The starting design was a 121-residue nanobody that rested its three binding loops against a largely helical surface of its target, an ArsR/SmtB family metalloregulator transcription factor from Cytophagaceae.

Target sequence: MEDEKRVERAAYVLKAVAHPLRIKIIQMLDEHRELNVSTIYKNLNAEQSLISHHLINMRDKGILDIRRSGKNIYYFLVDNAMSEVITCIYKSKVLS

Starting nanobody: QVQLVETGGGSVQAGDSLTLSCAASERLEIFKRFGWYRQVPGKEREPVAALSLWFKDTNYADSVEGRFTISRDNAKNTMYLRMSSLKPEDTAVYYCAAKRFGSTGGEYDYWGQGTQVTVSS

This is the structural model for those sequences.
């Protein structure tokens, strides 16, 4: 029963990162410990509202968290697990 | 394991150019940071140039700024150091280094064997 819930949770998390922009955001946050929305959408040449949607969604799912510093909100990875998963995929023959 | 292999070293005259290559055994997209270092015998290895993947930030040692350019070619799994206006003080063994996504700490995870660059007056 506890194992079934962990499998369901793992699938949920994997599904949450299965998006090109989310993969890029995760790698950016691995590269630079924490970032605000402005830095992310400018670097990706994407609309602010689209990037904000992905950031909020991943935070709500526990993949990212936020830190407040004055008026600034910075996103960071809760841990490096999803970045490791993405790295494993890039090493796989499926991308060859 | 990831292997990095440097090529392109050699002996040249002051004012000449050289391009060093660093071939990786894996796709370059797994690396968040690349670096070139150099070492003169009897001295510590020193940073020369660094490149990050997403921010495309480059950092150069003051002594090489404006003369050296770090770059990458994902299709060839190869990183480069283009060195121009070479000086005798650039004589050293040059090493490439890489740090992968998902790893922790501040140091590079992988290092090449080095390639000798010798610049004569």
């Amino acid at each position: 029963m506890e194992d079934e819930k962990r499998v369901e949770r793992a699938a949920y998390v994997l599904k949450a990162v299965a998006h090109p922009l989310r993969i890029k955001i995760i790698q950016m946050l691995d590269e630079h410990r924490e970032l605000n929305v402005s830095t992310i959408y400018k670097n990706l040449n994407a609309e602010q509202s689209l990037i904000s949607h992905h950031l909020i969604n991943m935070r709500d799912k526990g993949i990212l968290d936020i830190r407040r510093s004055g008026k600034n909100i910075y996103y960071f990875l809760v841990d490096n697990a999803m970045s490791e998963v993405i790295t494993c995929i890039y090493k796989s023959k499926v991308l060859s | 394991q990831v292997q990095l292999v440097e090529t392109g070293g050699g002996s040249v005259q002051a004012g000449d150019s050289l391009t060093l290559s660093c071939a990786a055994s894996e796709r370059l997209e797994i690396f968040k940071r690349f670096g070139w270092y150099r070492q003169v015998p009897g001295k510590e290895r020193e940073p020369v140039a660094a490149l990050s993947l997403w921010f495309k930030d480059t950092n150069y040692a003051d002594s090489v700024e404006g003369r050296f350019t770090i770059s990458r070619d994902n299709a060839k799994n190869t990183m480069y150091l283009r060195m121009s206006s070479l000086k005798p003080e650039d004589t050293a063994v040059y090493y490439c280094a890489a740090k992968r996504f998902g790893s922790t700490g501040g140091e590079y995870d992988y290092w090449g064997q080095g390639t000798q660059v010798t610049v004569s007056s």

Every structure and binding outcome here came from computed models of the complex, and none was measured. Residues are numbered sequentially along each chain, not by an antibody scheme.

In CDR1, Glu26, Arg27, Glu29 and Ile30 lay around the target's Tyr90 and Lys91, while Lys32 formed a salt bridge with target Asp30. In CDR2, Trp54 nestled among the target's Lys24, Gln27, Met28 and Leu44, and Phe55 covered its Met28, Glu31, His32 and Leu35. In CDR3, Arg100 paired with target Glu84, and Phe101 leaned on target Gln27 and Asp30.

The first mutant changed leucine 53 to proline, phenylalanine 55 to aspartate and phenylalanine 101 to alanine, and the model predicted greatly impaired binding. It could not be placed reliably on the target. Removing two interface rings and the backbone NH at position 53 could all have contributed.

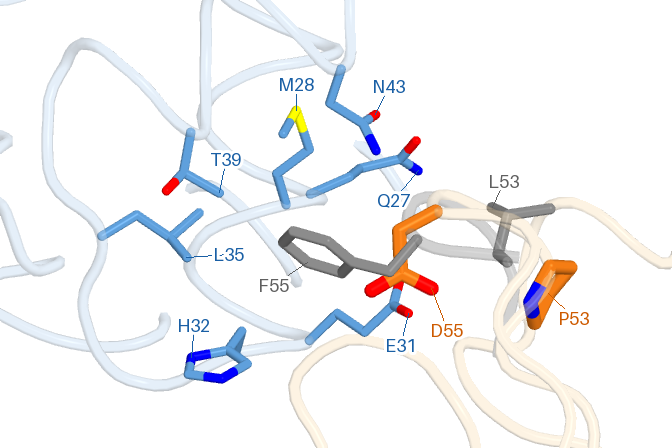
Phenylalanine 55 to aspartate and leucine 53 to proline, overlaid on the earlier pose, with old side chains gray, new ones orange and target residues, including Met28, Glu31 and His32, blue. These views use one predicted model apiece and draw its polar contacts as dashes; only those that persist from model to model count as bonds in the text.

For leucine 53 to arginine, predicted binding was much higher. Leucine had offered only a backbone hydrogen bond to target Glu31, whereas arginine hydrogen-bonded to target Gln27 and Tyr90. Its long, polar side chain probably reached partners that leucine could not use. Binder Arg33 also gained a salt bridge to target Glu31, although Trp54 and Phe101 gave up backbone hydrogen bonds. This became the running best.

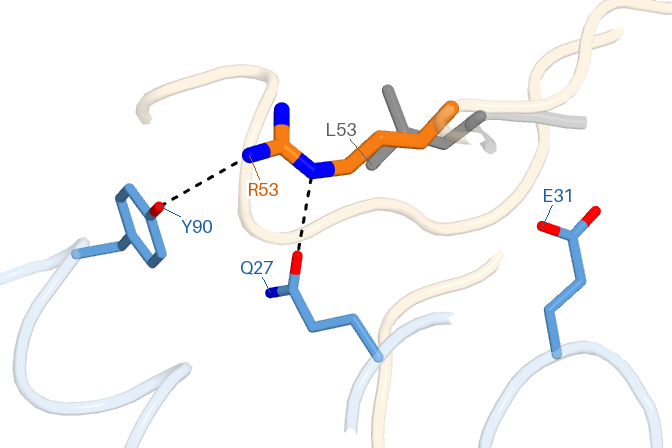
Leucine 53 to arginine, with target Gln27, Glu31 and Tyr90.

In the model, phenylalanine 101 to glutamine appeared to leave the nanobody far worse at binding. Glutamine hydrogen-bonded to target Gln27 and Thr87, but the ring's contact with Asp30 vanished, as did binder Arg53's bond to Gln27. New hydrogen bonds apparently could not make up for a broad aromatic face.

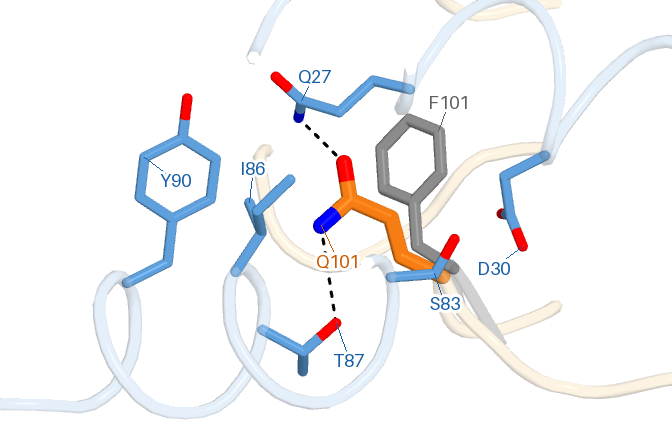
Phenylalanine 101 to glutamine, beside target Gln27, Asp30 and Thr87.

With glutamate 29 to isoleucine, serine 52 to threonine and phenylalanine 55 to tyrosine applied, expected binding was sharply reduced. Ile29 still met target Tyr90, but Thr52 touched target Glu31 without serine's hydrogen bond. Tyr55 left the target's Met28, Glu31 and Leu35 and picked up Thr39. Its hydroxyl may have favored more polar surroundings, though no replacement was isolated.

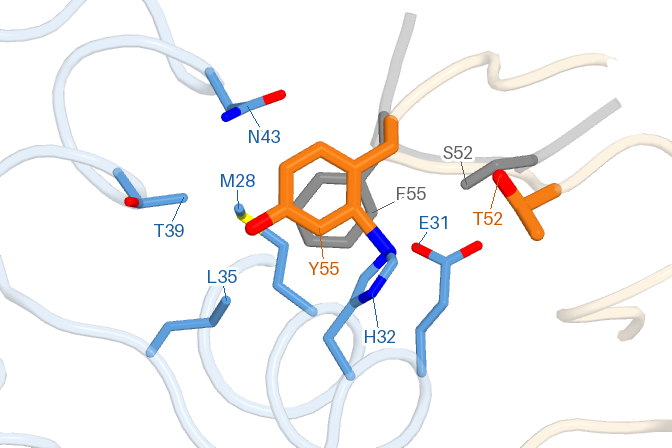
Phenylalanine 55 to tyrosine and serine 52 to threonine, near target Glu31, His32 and Thr39.

Computationally, the nanobody carrying glutamate 29 to tryptophan bound less well than the running best. Tryptophan stayed against target Tyr90, but both position 29's backbone and binder Arg53 lost their hydrogen bonds to target Gln27. The bulky ring may have nudged the neighboring loops out of place.

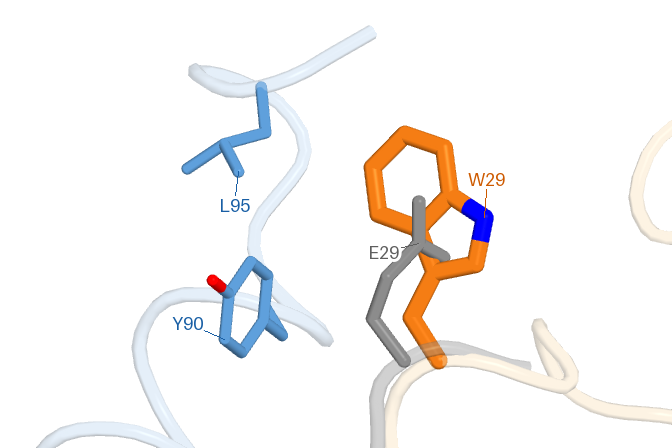
Glutamate 29 to tryptophan, with target Tyr90 and Leu95.

The mutant combining serine 52 to asparagine with serine 103 to aspartate showed far poorer predicted binding. Ser52 had hydrogen-bonded to target Glu31, and Ser103 had grazed target Asp30. A new carboxylate beside that acidic pair could have been repelled, but the modelled arrangement was too uncertain to tell.

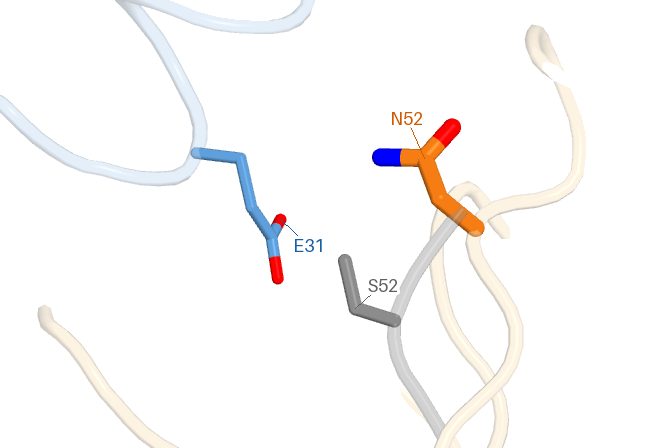
Serine 52 to asparagine, next to target Glu31.

For glutamate 26 to leucine, glutamate 29 to glycine and arginine 33 to tyrosine, the model reported severely impaired binding. The original CDR1 side chains had met the target's Lys91, Tyr90 and Glu31, respectively. No trustworthy placement emerged, so a lost salt bridge and a loop loosened by glycine were only possible explanations.

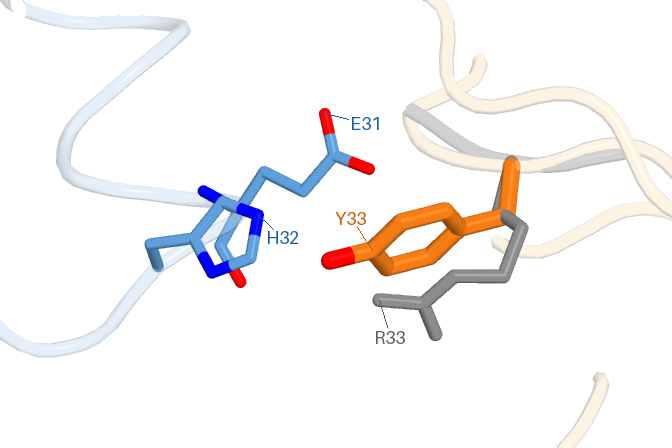
Arginine 33 to tyrosine, superimposed on the earlier pose, with target Glu31 and His32.

For phenylalanine 55 to glutamine, computed binding was much lower. The ring had spanned the target's Met28, Glu31, His32, Leu35 and Asn43, of which glutamine kept only His32. Binder Arg53 also lost its bond to target Tyr90. This lone replacement suggested that the partly nonpolar patch under position 55 needed a hydrophobic partner.

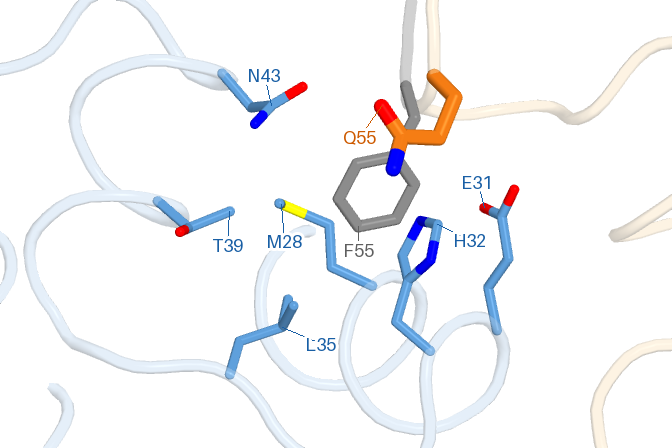
Phenylalanine 55 to glutamine, facing target Met28, His32 and Leu35.

In the model, aspartate 57 to glutamate with phenylalanine 101 to tyrosine appeared to make the nanobody better at binding. Asp57 had lacked a stable partner, while the longer Glu57 hydrogen-bonded to target His32. Tyr101 preserved the ring contacts with target Gln27 and Asp30, and added a hydrogen bond to Glu31 and a backbone bond to Thr87. Either replacement may have outweighed the loss of binder Arg33's salt bridge and Arg53's bond to target Tyr90. Both were carried forward.

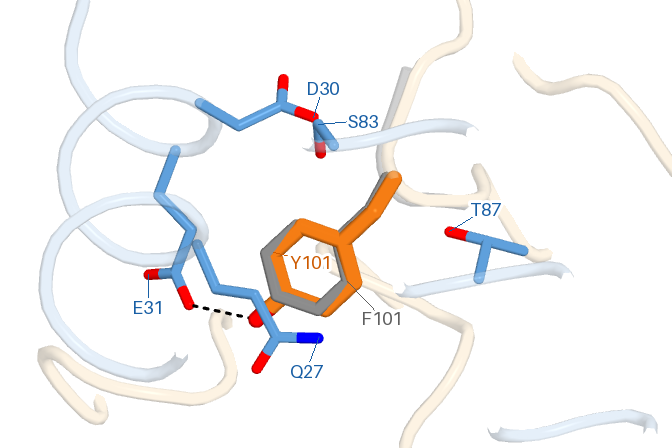
Phenylalanine 101 to tyrosine, among target Gln27, Asp30, Glu31 and Thr87.

With isoleucine 30 to leucine, phenylalanine 55 to tyrosine and threonine 104 to aspartate, binding was predicted to fall steeply. Leu30 lost isoleucine's contact with target Thr87, and Tyr55 held only target His32 and Thr39, again leaving Met28 and Leu35. A new hydrogen bond from Asp104 to target Asn80 seemingly did not repay the lost packing.

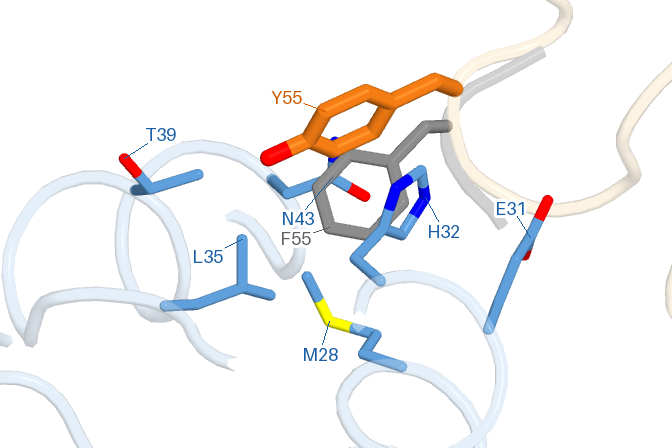
Phenylalanine 55 to tyrosine, with target Met28, His32, Leu35 and Thr39.

Computationally, the mutant with phenylalanine 34 to methionine, phenylalanine 55 to leucine and arginine 100 to leucine bound more favorably than the running best. The contacts did not explain why. Position 34 had no lasting target contact before or after, and Leu100 traded a salt bridge with target Glu84 for glancing contact with Thr87 and Lys91. Leu55 covered less than phenylalanine, though it retained target His32, Leu35 and the backbone bond to Glu31. Binder Glu57 lost its bond to His32. All three replacements entered the running best.

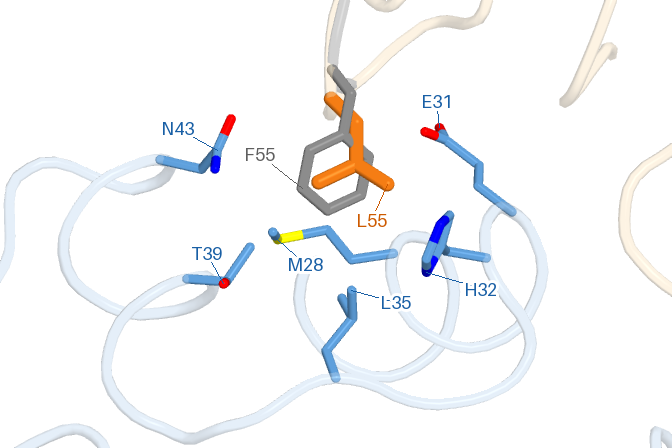
Phenylalanine 55 to leucine, beside target Glu31, His32 and Leu35.

The glutamate 29 to leucine mutant showed essentially unchanged predicted binding and was not kept. Both side chains rested on target Tyr90, suggesting that this CDR1 contact did not require a negative charge.

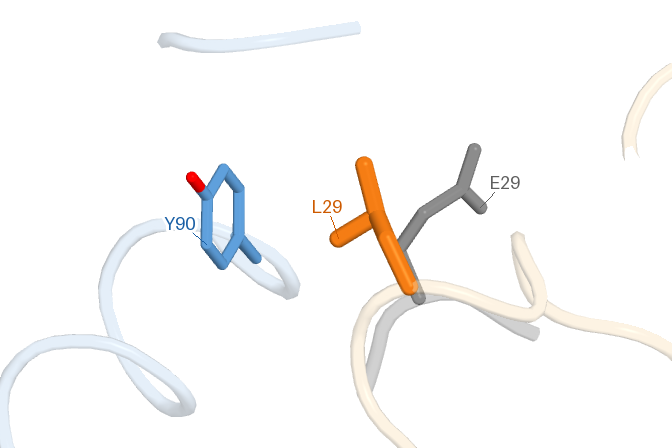
Glutamate 29 to leucine, next to target Tyr90.

For tryptophan 54 to tyrosine, leucine 55 to isoleucine and tyrosine 101 to leucine, the model returned heavily impaired binding. Tyr54 kept the target's Lys24, Gln27 and Met28 but lost Glu31 and Leu44. Ile55 and Leu101 found additional neighbors, yet both lost their hydrogen bonds to target Glu31. Weaker engagement of that residue was a plausible cause, though no single replacement could be blamed.

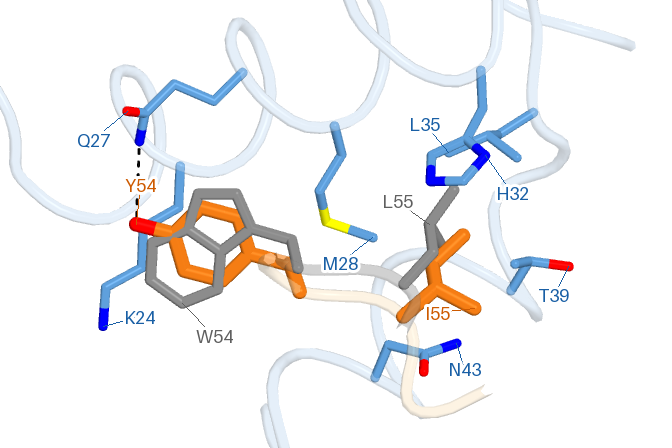
Tryptophan 54 to tyrosine and leucine 55 to isoleucine, with target Lys24, Gln27, Met28 and His32.

For arginine 53 to tyrosine together with leucine 55 to tyrosine, modelled binding was far lower. Tyr53 exchanged arginine's hydrogen bond to target Gln27 for a backbone bond to Glu31, while Tyr55 touched target Thr39 in place of Leu35. Either shift in CDR2 could have been costly.

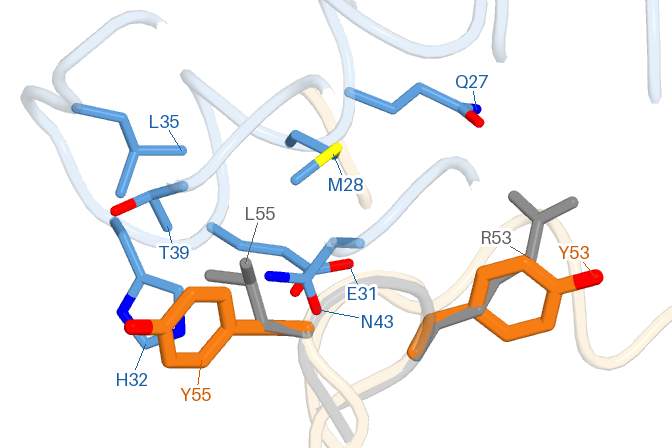
Arginine 53 to tyrosine and leucine 55 to tyrosine, near target Gln27, Glu31, Leu35 and Thr39.

In the model, arginine 53 to phenylalanine alone appeared to leave the nanobody worse at binding. Like leucine and tyrosine before it, phenylalanine made only a backbone bond to target Glu31 and none to Gln27. Binder Trp54 also slipped off target Leu44. Bulk was apparently no substitute for arginine's flexible reach and hydrogen-bond donors.

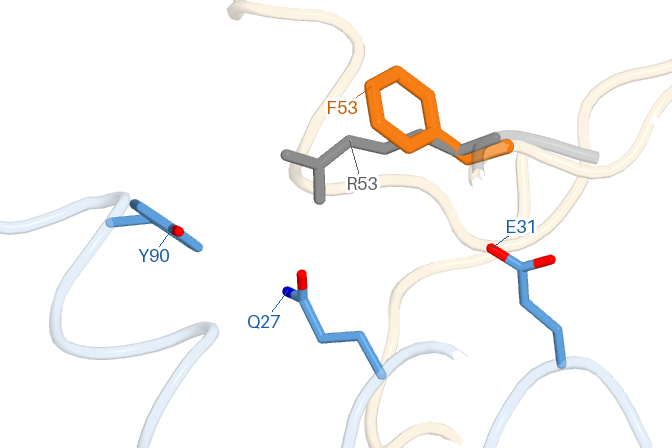
Arginine 53 to phenylalanine, with target Gln27, Glu31 and Tyr90.

With glutamate 29 to aspartate and tyrosine 101 to phenylalanine applied, expected binding was roughly maintained, and the running best stood. Asp29 still lay against target Tyr90. Phe101 lost target Glu31 but kept Gln27, Asp30 and the backbone bond to Thr87, while binder Ser52 picked up a hydrogen bond to Glu31. The ring at 101 therefore seemed to matter more than its hydroxyl.

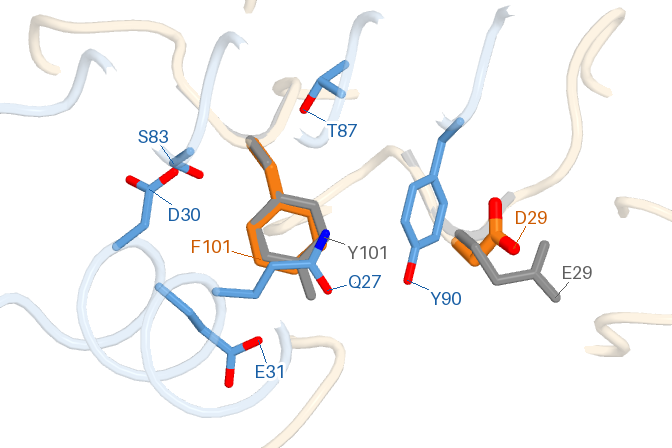
Tyrosine 101 to phenylalanine and glutamate 29 to aspartate, among target Gln27, Asp30, Glu31 and Tyr90.

Computationally, the nanobody carrying threonine 104 to tyrosine bound comparably to the running best and was not adopted. Threonine had only brushed target Asn80, whereas tyrosine lay against it and hydrogen-bonded to its backbone. Contacts on this peripheral loop may have gained little over contact with water.

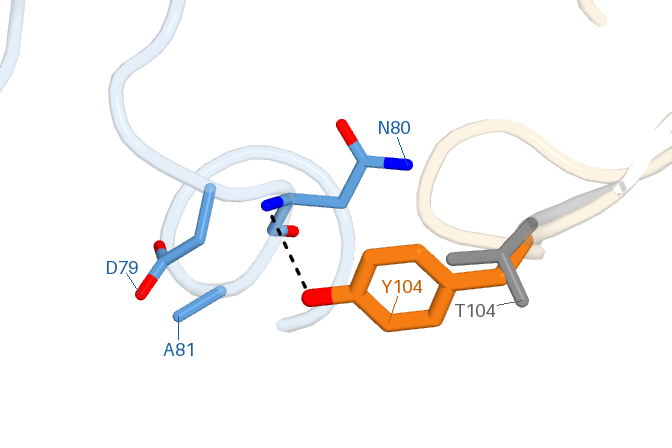
Threonine 104 to tyrosine, beside target Asp79, Asn80 and Ala81.

The mutant pairing leucine 55 to tyrosine with leucine 100 to phenylalanine showed much poorer predicted binding. Leu55 had sat on target His32 and Leu35, and Leu100 had skimmed target Thr87 and Lys91. The model gave no dependable arrangement for the larger rings, so contacts could not explain the drop.

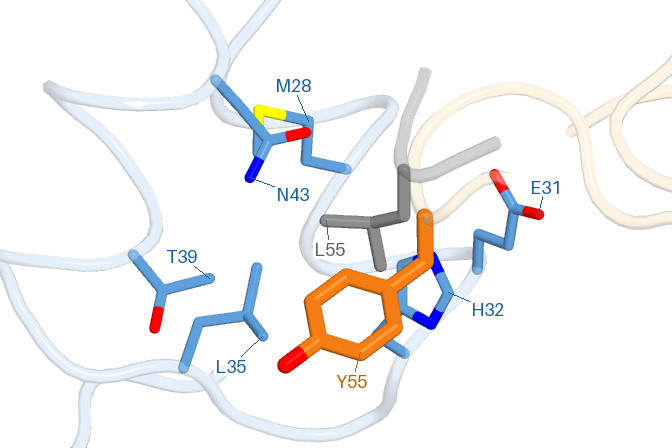
Leucine 55 to tyrosine, with target Glu31, His32, Leu35 and Thr39.

The best design overall thus carried phenylalanine 34 to methionine, leucine 53 to arginine, phenylalanine 55 to leucine, aspartate 57 to glutamate, arginine 100 to leucine and phenylalanine 101 to tyrosine. It was predicted to bind far better than the start, and its interface was modelled with confidence.

Final nanobody: QVQLVETGGGSVQAGDSLTLSCAASERLEIFKRMGWYRQVPGKEREPVAALSRWLKETNYADSVEGRFTISRDNAKNTMYLRMSSLKPEDTAVYYCAAKLYGSTGGEYDYWGQGTQVTVSS

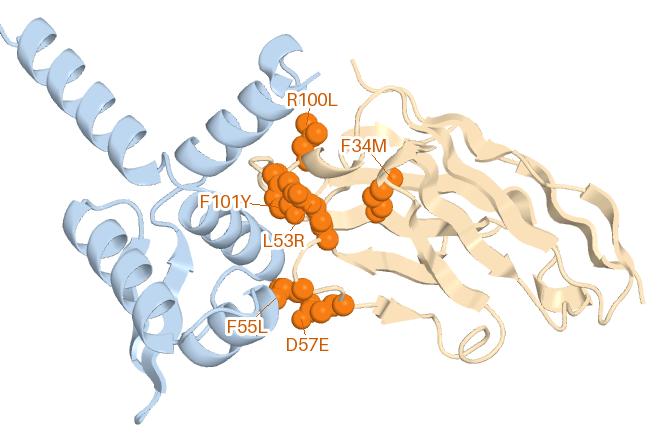
The whole final complex, with the target pale blue, the binder pale orange and side chains that differ from the start as orange spheres.

Taken together, the predictions favored a binder that gripped the target helix around Gln27, Asp30 and Glu31, with CDR1 also resting on target Tyr90 and Lys91. On the binder, they favored arginine at 53 to hydrogen-bond with target Gln27, hydrophobic leucine or phenylalanine at 55 against target His32 and Leu35, and tyrosine or phenylalanine at 101 across target Gln27 and Asp30. Binder Trp54 and Ile30 supplied packing that seemed worth keeping, although neither was replaced alone, and Lys32, never varied, supplied a salt bridge to target Asp30.

The predictions disfavored glutamine at binder positions 55 and 101, leucine or phenylalanine at 53, and tryptophan at the more tolerant position 29. Every mutant with tyrosine at 55 also fared badly, though always alongside other replacements. Extra contacts at 104 brought no evident gain, and new hydrogen bonds tended not to pay when central packing was given up for them.